A binder at this site has to handle several kinds of chemistry at once. The target, an AlpA family phage regulatory protein from an unclassified Brevundimonas, presents helices that mix acidic and basic side chains with hydrophobic ones, along with a short loop of small residues. The binder is an antibody Fv. All structures and binding effects described here are computed estimates that only experiments could confirm.

Target sequence: MVRLPLNGSHTVTTHNNDDAALREFDTLPDAAFVRIGTVARLYSATPASVWRWVKRDGFPQPRKLGPQVTAWNVGEVRRHLTQLQAAG

Starting design: VH: QVQLKESGPGLVAPSQSLSITCTVSGLSLSGQPWNWVRQPPGKGLEWLGMIITEGLIHYNSTLKSRLSISKDNSKSQIFLKMNSLQTIDDARYYCVRLDKDTLIFDYWGQGTLVTVSA VL: QAVVTQESALTTSPGETVTLTCRSSTGAVGEDYEANWVQEKPDHLFTGLIGAENTRAPGVPARFSGSLIGDKAALTITGAQTEDEAIYFCALGPMTHYVFGGGTKLTVL

Modelled complex:
Amino acid sequence: MVRLPLNGSHTVTTHNNDDAALREFDTLPDAAFVRIGTVARLYSATPASVWRWVKRDGFPQPRKLGPQVTAWNVGEVRRHLTQLQAAG
Amino acid sequence: QVQLKESGPGLVAPSQSLSITCTVSGLSLSGQPWNWVRQPPGKGLEWLGMIITEGLIHYNSTLKSRLSISKDNSKSQIFLKMNSLQTIDDARYYCVRLDKDTLIFDYWGQGTLVTVSA
Amino acid sequence: QAVVTQESALTTSPGETVTLTCRSSTGAVGEDYEANWVQEKPDHLFTGLIGAENTRAPGVPARFSGSLIGDKAALTITGAQTEDEAIYFCALGPMTHYVFGGGTKLTVL
Repeated sequence: MVRLPLNGSHTVTTHNNDDAALREFDTLPDAAFVRIGTVARLYSATPASVWRWVKRDGFPQPRKLGPQVTAWNVGEVRRHLTQLQAAG
Repeated sequence: QVQLKESGPGLVAPSQSLSITCTVSGLSLSGQPWNWVRQPPGKGLEWLGMIITEGLIHYNSTLKSRLSISKDNSKSQIFLKMNSLQTIDDARYYCVRLDKDTLIFDYWGQGTLVTVSA
Repeated sequence: QAVVTQESALTTSPGETVTLTCRSSTGAVGEDYEANWVQEKPDHLFTGLIGAENTRAPGVPARFSGSLIGDKAALTITGAQTEDEAIYFCALGPMTHYVFGGGTKLTVL
């Protein structure tokens, strides 16, 4: 996990291996952020699908946390995934 | 060489619970979505659910109240529990890997036949 | 829950091109759903054919291709072979949930 000095109130994970970030997701704090590769794994999807879903209402929106740093808030992703688990 | 093998009870009495274990060899469970699928005799496939992590599990909405999926990465095992079985639950039950990159249902177990009978 | 509809049966001949389709009762494939294709041959032999972005599985013959036709997923077999006689299932998943279609029995005569 790499901590970036952005906004001061959150951590962005930048694992070299998205599989490692996926395994750790269950213990990440809600304030953390994850990038496209991890998001795709969480939804069993491709990055292309995730970017397609971002354009639709209801899917968690990425945040631009700084130059070249676009990521999703873990709490928002977790909440949406929990919604999917409850609906299914 | 990757191999998936389901082990189940064969016969289950009506209203009882089903437990099936899928043992995976040749591949780590971590980082991959694992699925349970069943096929009633002479009929098509029915997706039962998918486990991505121990905390990320999705179920077929019509069966959710009766299903529980879990895994133990250290034992390379994936588990299916189903409650309140009736004859409509007669089927061959499969564990199936969904490849994390291509999202193809690429590794299938041989399936285990479950018959609900008094 | 969505109903996923496939042709129940199709007949073709060796060398012909045949297209199987798959649609959802509640949305469009490509926009609302991702499609997967699986082949079943006798004695419960299942082969994953096509996954996300119409990616063909390694070892699956090039005559199998996935595509979109309107709101439906399509599996095309270009130059069908006798060994392609099988049941073909599609699975549609809006995200983390999958629904299989009823399967298409393809006969090659």

Numbering runs sequentially along each chain. Binder residues carry the prefix VH or VL, and all others belong to the target. Each variant is built on and compared with the working design, the best so far.

Q: VL E34, in CDR-L1, hydrogen-bonds to S49 and forms a salt bridge with R52. What does VL E34->D do?

A: The mutation is predicted to be neutral, and the working design stays. The shorter acid keeps both interactions, suggesting that a carboxylate can reach this helix from either length of side chain.

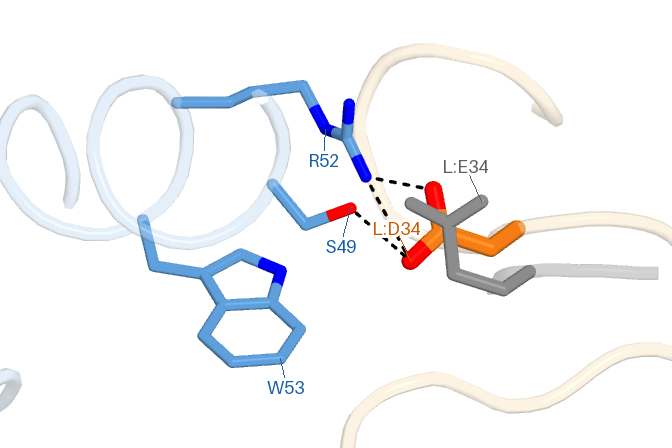
VL E34->D is shown near S49, R52 and W53, with the old side chain gray, the new one orange and target residues blue. Only one of the repeated predictions is pictured each time, with dashes for its possible hydrogen bonds; the text follows the consensus of the predictions, so the two can differ.

Q: In CDR-H2, VH E54 lies near the like-charged D26. In CDR-L3, VL P94 grazes W53 and VL M95 packs against W53, F59, H80 and L84. How do VH E54->D, VL P94->V and VL M95->V fare together?

A: The variant scores below the working design and is dropped. VH D54 makes a backbone hydrogen bond to D26, VL V94 has no lasting contact, and VL V95 reaches only Y43 and W53. Lost packing may contribute, but the mutations cannot be judged separately.

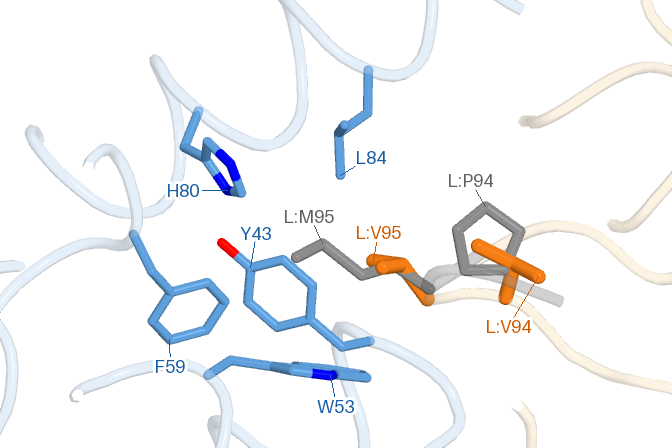
VL M95->V and VL P94->V are shown with Y43, W53, F59, H80 and L84.

Q: What happens when VL M95->R alone places a charge against W53, F59, H80 and L84?

A: It is predicted to be tolerated, though it is not adopted. Arginine retains only the packing against W53. The contacts do not explain why this costs so little, and the result cautions against blaming the previous outcome on lost methionine contacts.

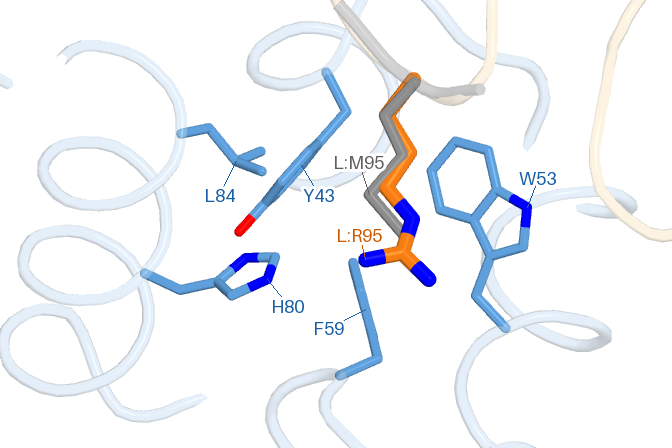
VL M95->R is shown with Y43, W53, F59, H80 and L84.

Q: VH M50, in CDR-H2, rests against S44 in the target's short loop. What comes of VH M50->Y?

A: The variant scores about level with the working design, which stands. Tyrosine also rests on S44, while VH L56 loses contact with L81. There seems to be room for a ring here, but little reward.

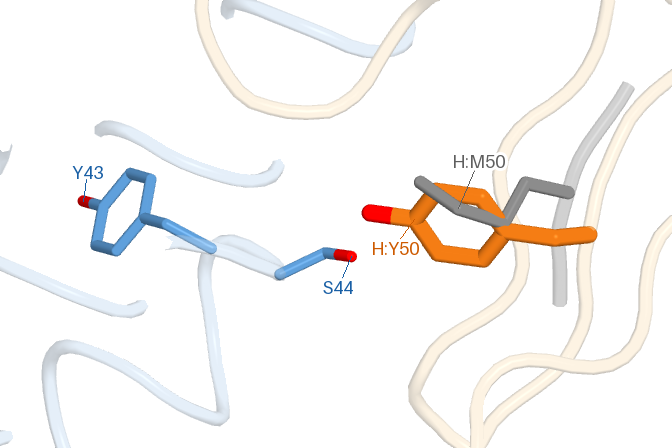
VH M50->Y is shown beside Y43 and S44.

Q: VH L103, in CDR-H3, covers S44 and A45. In CDR-L1, VL G30 brushes R52 and VL E34 bonds to S49 and R52. What follows from VH L103->N, VL G30->F and VL E34->D?

A: The combination is predicted to be deleterious and is discarded. VH N103 trades packing for a hydrogen bond to the S44 backbone, VL F30 finds no stable partner, and VL D34 keeps its bonds. Since the aspartate is neutral alone, the cost probably involves the lost leucine packing or glycine flexibility.

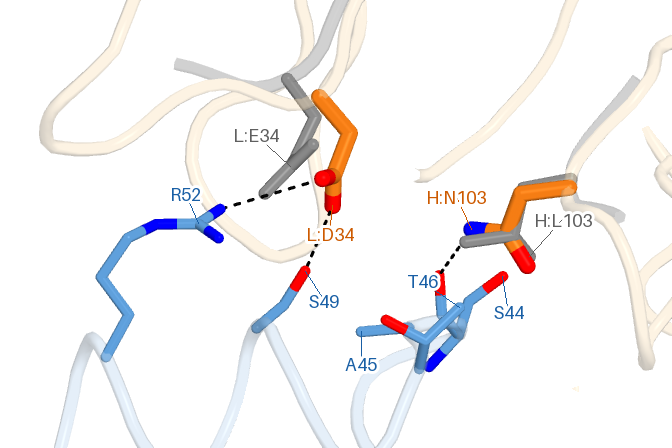
VH L103->N and VL E34->D are shown with S44, A45, T46, S49 and R52.

Q: VH G31, in CDR-H1, lightly touches D19 and L22, VL D32 in CDR-L1 forms a salt bridge with R56, and VL P94 grazes W53. How do VH G31->D, VL D32->P and VL P94->N compare?

A: Together they are predicted to be neutral, so nothing is carried forward. VH D31 gains a salt bridge with R23 but also presses against the acidic D19. VL P32 and VL N94 only skim R56. One salt bridge may simply offset the loss of another.

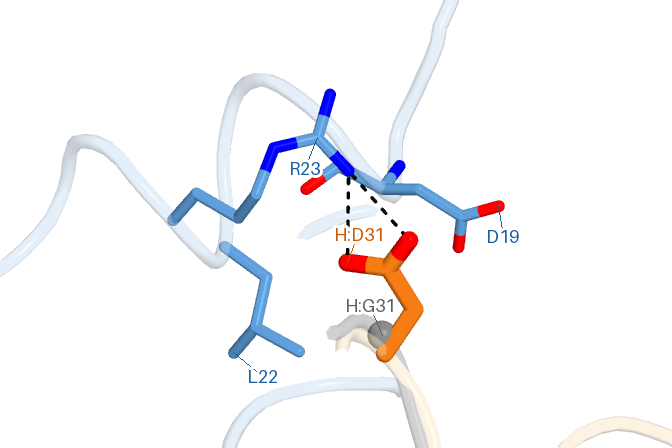
VH G31->D is shown with D19, L22 and R23.

Q: The backbone of VH G55, in CDR-H2, hydrogen-bonds to D26 and Q85. What is the effect of VH G55->E?

A: This mutation is predicted to be advantageous and enters the working design. Glutamate keeps the backbone bond to D26 and packs against that residue, while VH E54 gains its own backbone bond to D26. Added packing and a better-seated loop may outweigh the repulsion between neighboring acids.

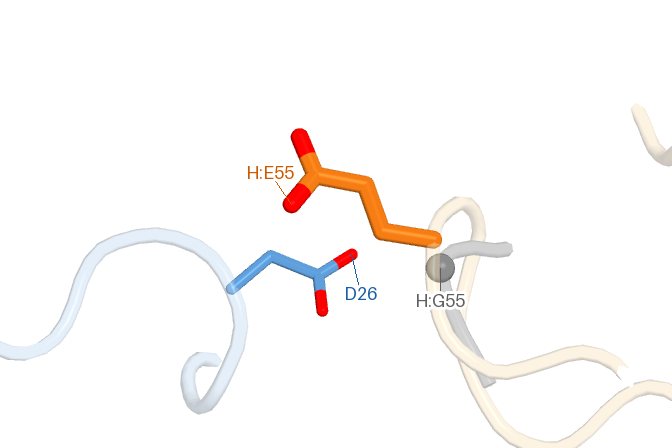
VH G55->E is shown beside D26.

Q: Further along CDR-H2, VH L56 packs against L81, the VH I57 backbone bonds to Q85, and VH H58 lies against L84 and Q85. What do VH L56->F, VH I57->T and VH H58->E do?

A: They are predicted to be severely damaging and are dropped. The variant cannot be placed reliably on the target, so its contacts are unknown. A bulkier ring and a new charge may fit poorly against this partly hydrophobic helix.

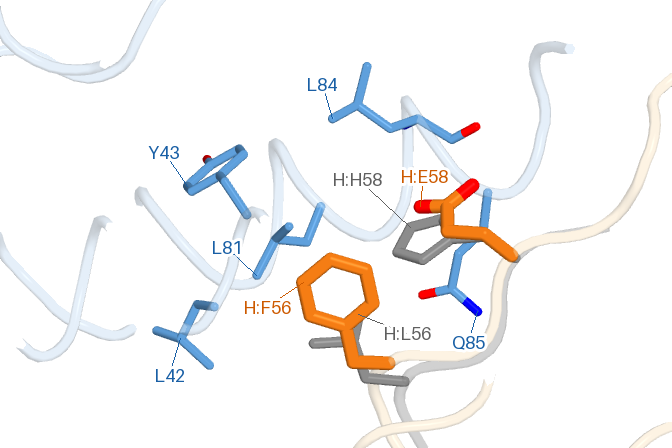
VH L56->F and VH H58->E are overlaid on the working design's pose, with L42, Y43, L81, L84 and Q85.

Q: VH I57 bonds to Q85 through its backbone. In CDR-H3, VH K100 lies against the like-charged R41 and VH D101 forms a salt bridge with it. Where do VH I57->A, VH K100->Y and VH D101->E lead?

A: The variant scores below the working design, which is kept. VH A57 preserves the backbone bond and VH Y100 packs against and hydrogen-bonds to R41, but VH E101 makes only glancing contact. The lost salt bridge is a plausible, unisolated cause.

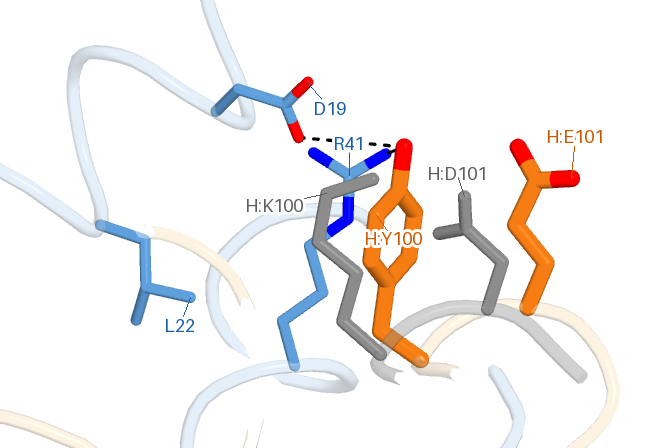
VH K100->Y and VH D101->E are shown with D19, L22 and R41.

Q: VH S30 in CDR-H1 rests on R23, VH L98 in CDR-H3 brushes S44, and VL P94 now has no lasting contact. What results from VH S30->F, VH L98->R and VL P94->D?

A: The set is predicted to be tolerated but is not adopted. VH F30 stays on R23, VH R98 hydrogen-bonds to S44, and VL D94 forms a salt bridge with R56. Meanwhile VL E31 and VL E34 lose their bonds to R56 and S49 respectively, which may cancel the gains.

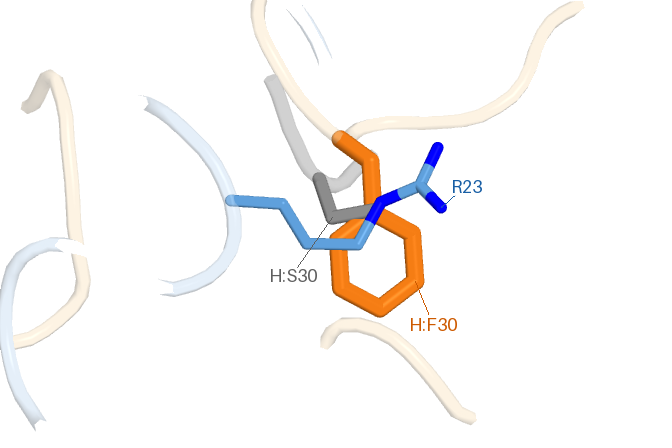
VH S30->F is shown beside R23.

Q: VL T96, in CDR-L3, packs against Y43. How does VL T96->F fare?

A: It is predicted to be deleterious, and threonine stays. The ring touches both Y43 and L84, but VL M95 loses L84 and VL H97 loses G88. The larger side chain appears to displace its neighbors.

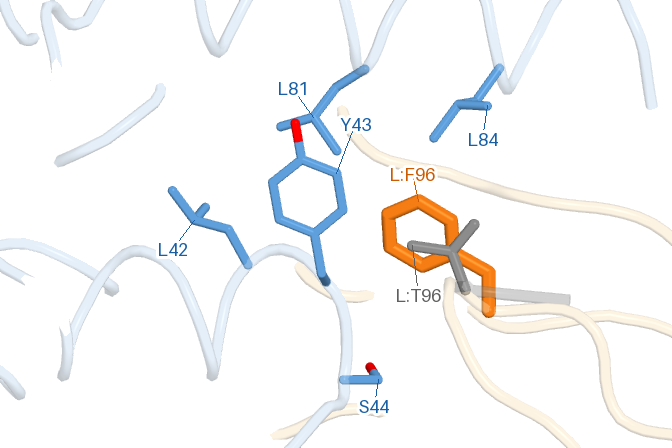
VL T96->F is shown with L42, Y43, S44, L81 and L84.

Q: In CDR-H2, VH T53 and the backbone of VH E55 hydrogen-bond to D26, and both residues pack against it. VL D32 pairs with R56. What follows from VH T53->N, VH E55->D and VL D32->N?

A: The variant scores far below the working design and is discarded. No dependable binding arrangement emerges. These modest-looking mutations may disturb the fit around D26 while also removing the charge that complements R56.

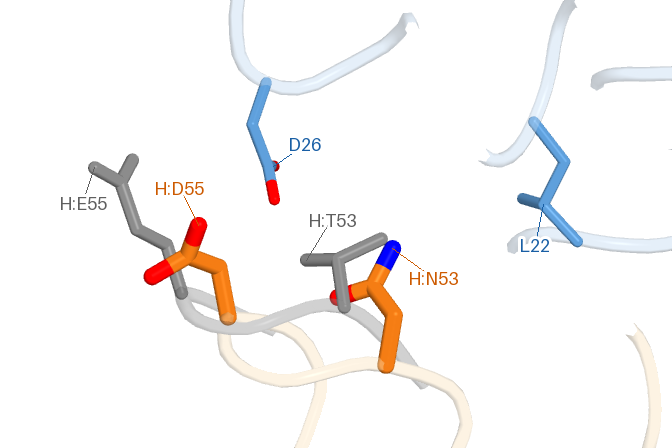
VH E55->D and VH T53->N are shown with L22 and D26.

Q: VH L56 packs against L81, VH K100 against R41, and VL T96 against Y43. What do VH L56->Y, VH K100->W and VL T96->Y bring?

A: A strongly deleterious effect is predicted, and the working design stands. The complex is too uncertain to assign contacts. Crowding is a reasonable guess, consistent with the other aromatic substitutions at VH 56 and VL 96.

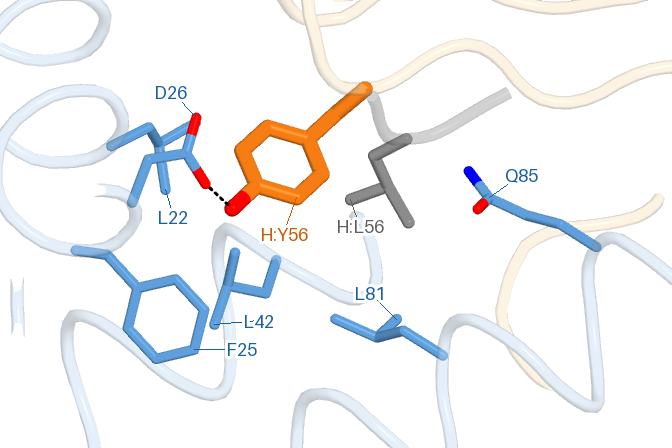
VH L56->Y is shown with L22, F25, D26, L42, L81 and Q85.

Q: VH S30 rests on R23, VL E34 bonds to S49 and R52, and VL E53, in CDR-L2, lies against T46. What happens with VH S30->A, VL E34->L and VL E53->L?

A: This combination is predicted to be very damaging and is dropped, with no trustworthy placement on the target. Leucine cannot make the polar bonds that either acid makes at VL 34, a likely problem, although the other mutations may contribute.

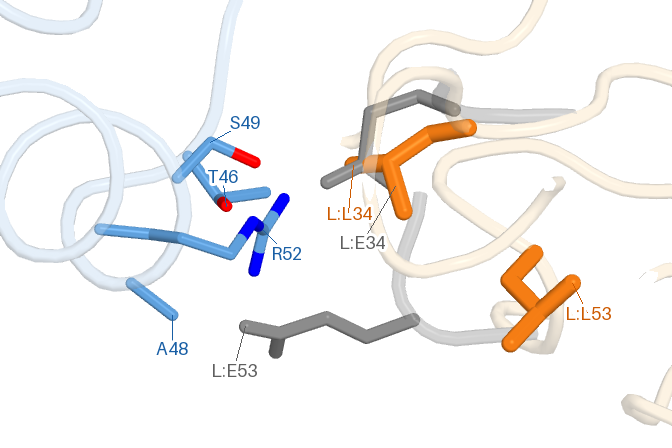
VL E34->L and VL E53->L are overlaid on the working design's pose, with T46, A48, S49 and R52.

Q: VH P33 in CDR-H1 and VL Y98 in CDR-L3 both skim S44, while VL E53 lies against T46. How do VH P33->H, VL E53->T and VL Y98->R compare?

A: The variant is predicted to be beneficial, and all three mutations join the working design. VH H33 packs against R41 and S44, hydrogen-bonding to the R41 backbone and to S44. VL R98 bonds to the S44 backbone, VL T53 has no persistent contact, and VL E34 settles against A45 and T46. Satisfying polar groups around the short loop probably helps, though credit belongs to the set.

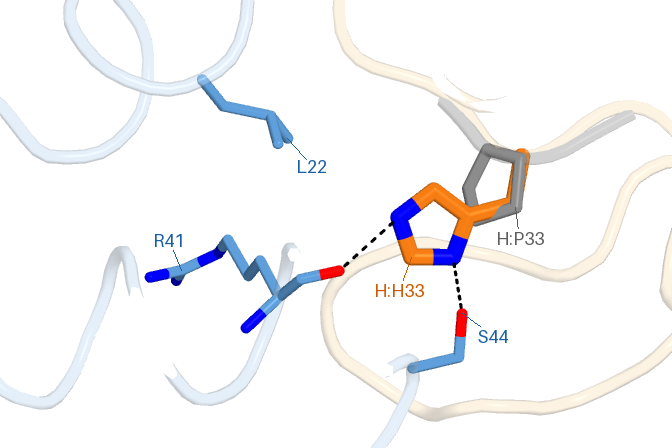
VH P33->H is shown with L22, R41 and S44.

Q: VH T53 bonds to and packs against D26, VH D101 pairs with R41 near the acidic D19, and the VL G30 backbone now bonds to R52. What comes of VH T53->S, VH D101->P and VL G30->Y?

A: The variant scores far below the working design and is not kept. VH S53 retains the hydrogen bond without the packing, VH P101 hardly reaches R41, and VL Y30 loses its hold on R52. VL E31 also loses its backbone bond to R56. Weakening several separate contact areas together may explain the size of the drop.

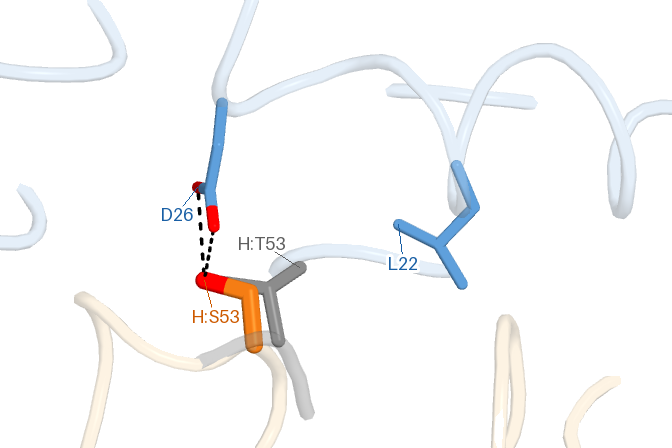
VH T53->S is shown with L22 and D26.

Q: VH I57 hydrogen-bonds to Q85 through its backbone. What does VH I57->Y do alone?

A: The predicted effect is neutral, and isoleucine stays. Tyrosine keeps the bond and adds packing against Q85, while VH M50 regains S44 and VH L56 loses F25. The bond survives with alanine too, so it seems to depend little on the side chain.

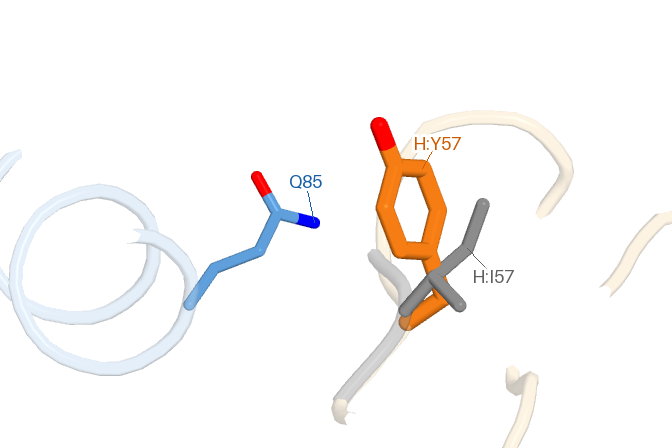
VH I57->Y is shown beside Q85.

The best design overall carries VH P33->H, VH G55->E, VL E53->T and VL Y98->R. It scores above the starting design, and its interface is modelled with confidence.

Final design: VH: QVQLKESGPGLVAPSQSLSITCTVSGLSLSGQHWNWVRQPPGKGLEWLGMIITEELIHYNSTLKSRLSISKDNSKSQIFLKMNSLQTIDDARYYCVRLDKDTLIFDYWGQGTLVTVSA VL: QAVVTQESALTTSPGETVTLTCRSSTGAVGEDYEANWVQEKPDHLFTGLIGATNTRAPGVPARFSGSLIGDKAALTITGAQTEDEAIYFCALGPMTHRVFGGGTKLTVL

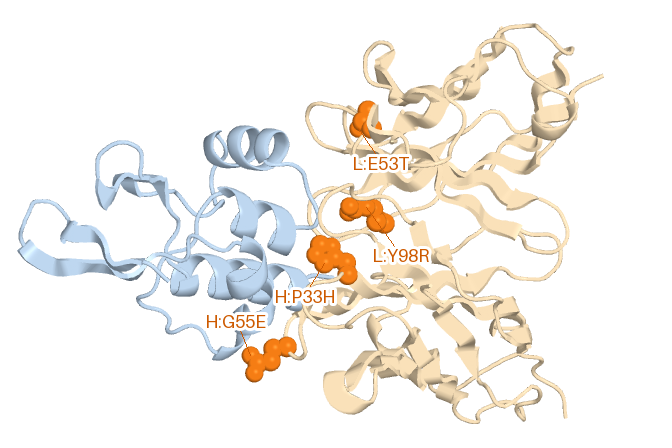
The whole final complex is shown with the target pale blue, the binder pale orange and the side chains that differ from the start as orange spheres.

For this target, the predictions favor polar partners around R41 and the S44 to T46 loop: histidine at VH 33 and arginine at VL 98, supported as part of a set, alongside aspartate at VH 101 and leucine packing from VH 103. At D26 they favor threonine at VH 53 and glutamate at VH 55, despite the like charge. The S49 to R56 stretch is met by an acid at VL 34, backbone bonds from VL G30 and VL E31, and a salt bridge from VL D32, whose loss is tolerated in one combination.

On the hydrophobic surface, the predictions favor moderate size, with leucine at VH 56 against F25 and L81 and threonine at VL 96 against Y43. VL M95 packs widely but can give way to arginine, and VH 50 and VH 57 accept tyrosine. The clearest thing to avoid is phenylalanine at VL 96. Aromatics at VH 56 or VL 30, leucine at VL 34 and replacements of VH D101 also look unfavorable, although that evidence comes only from combined mutations.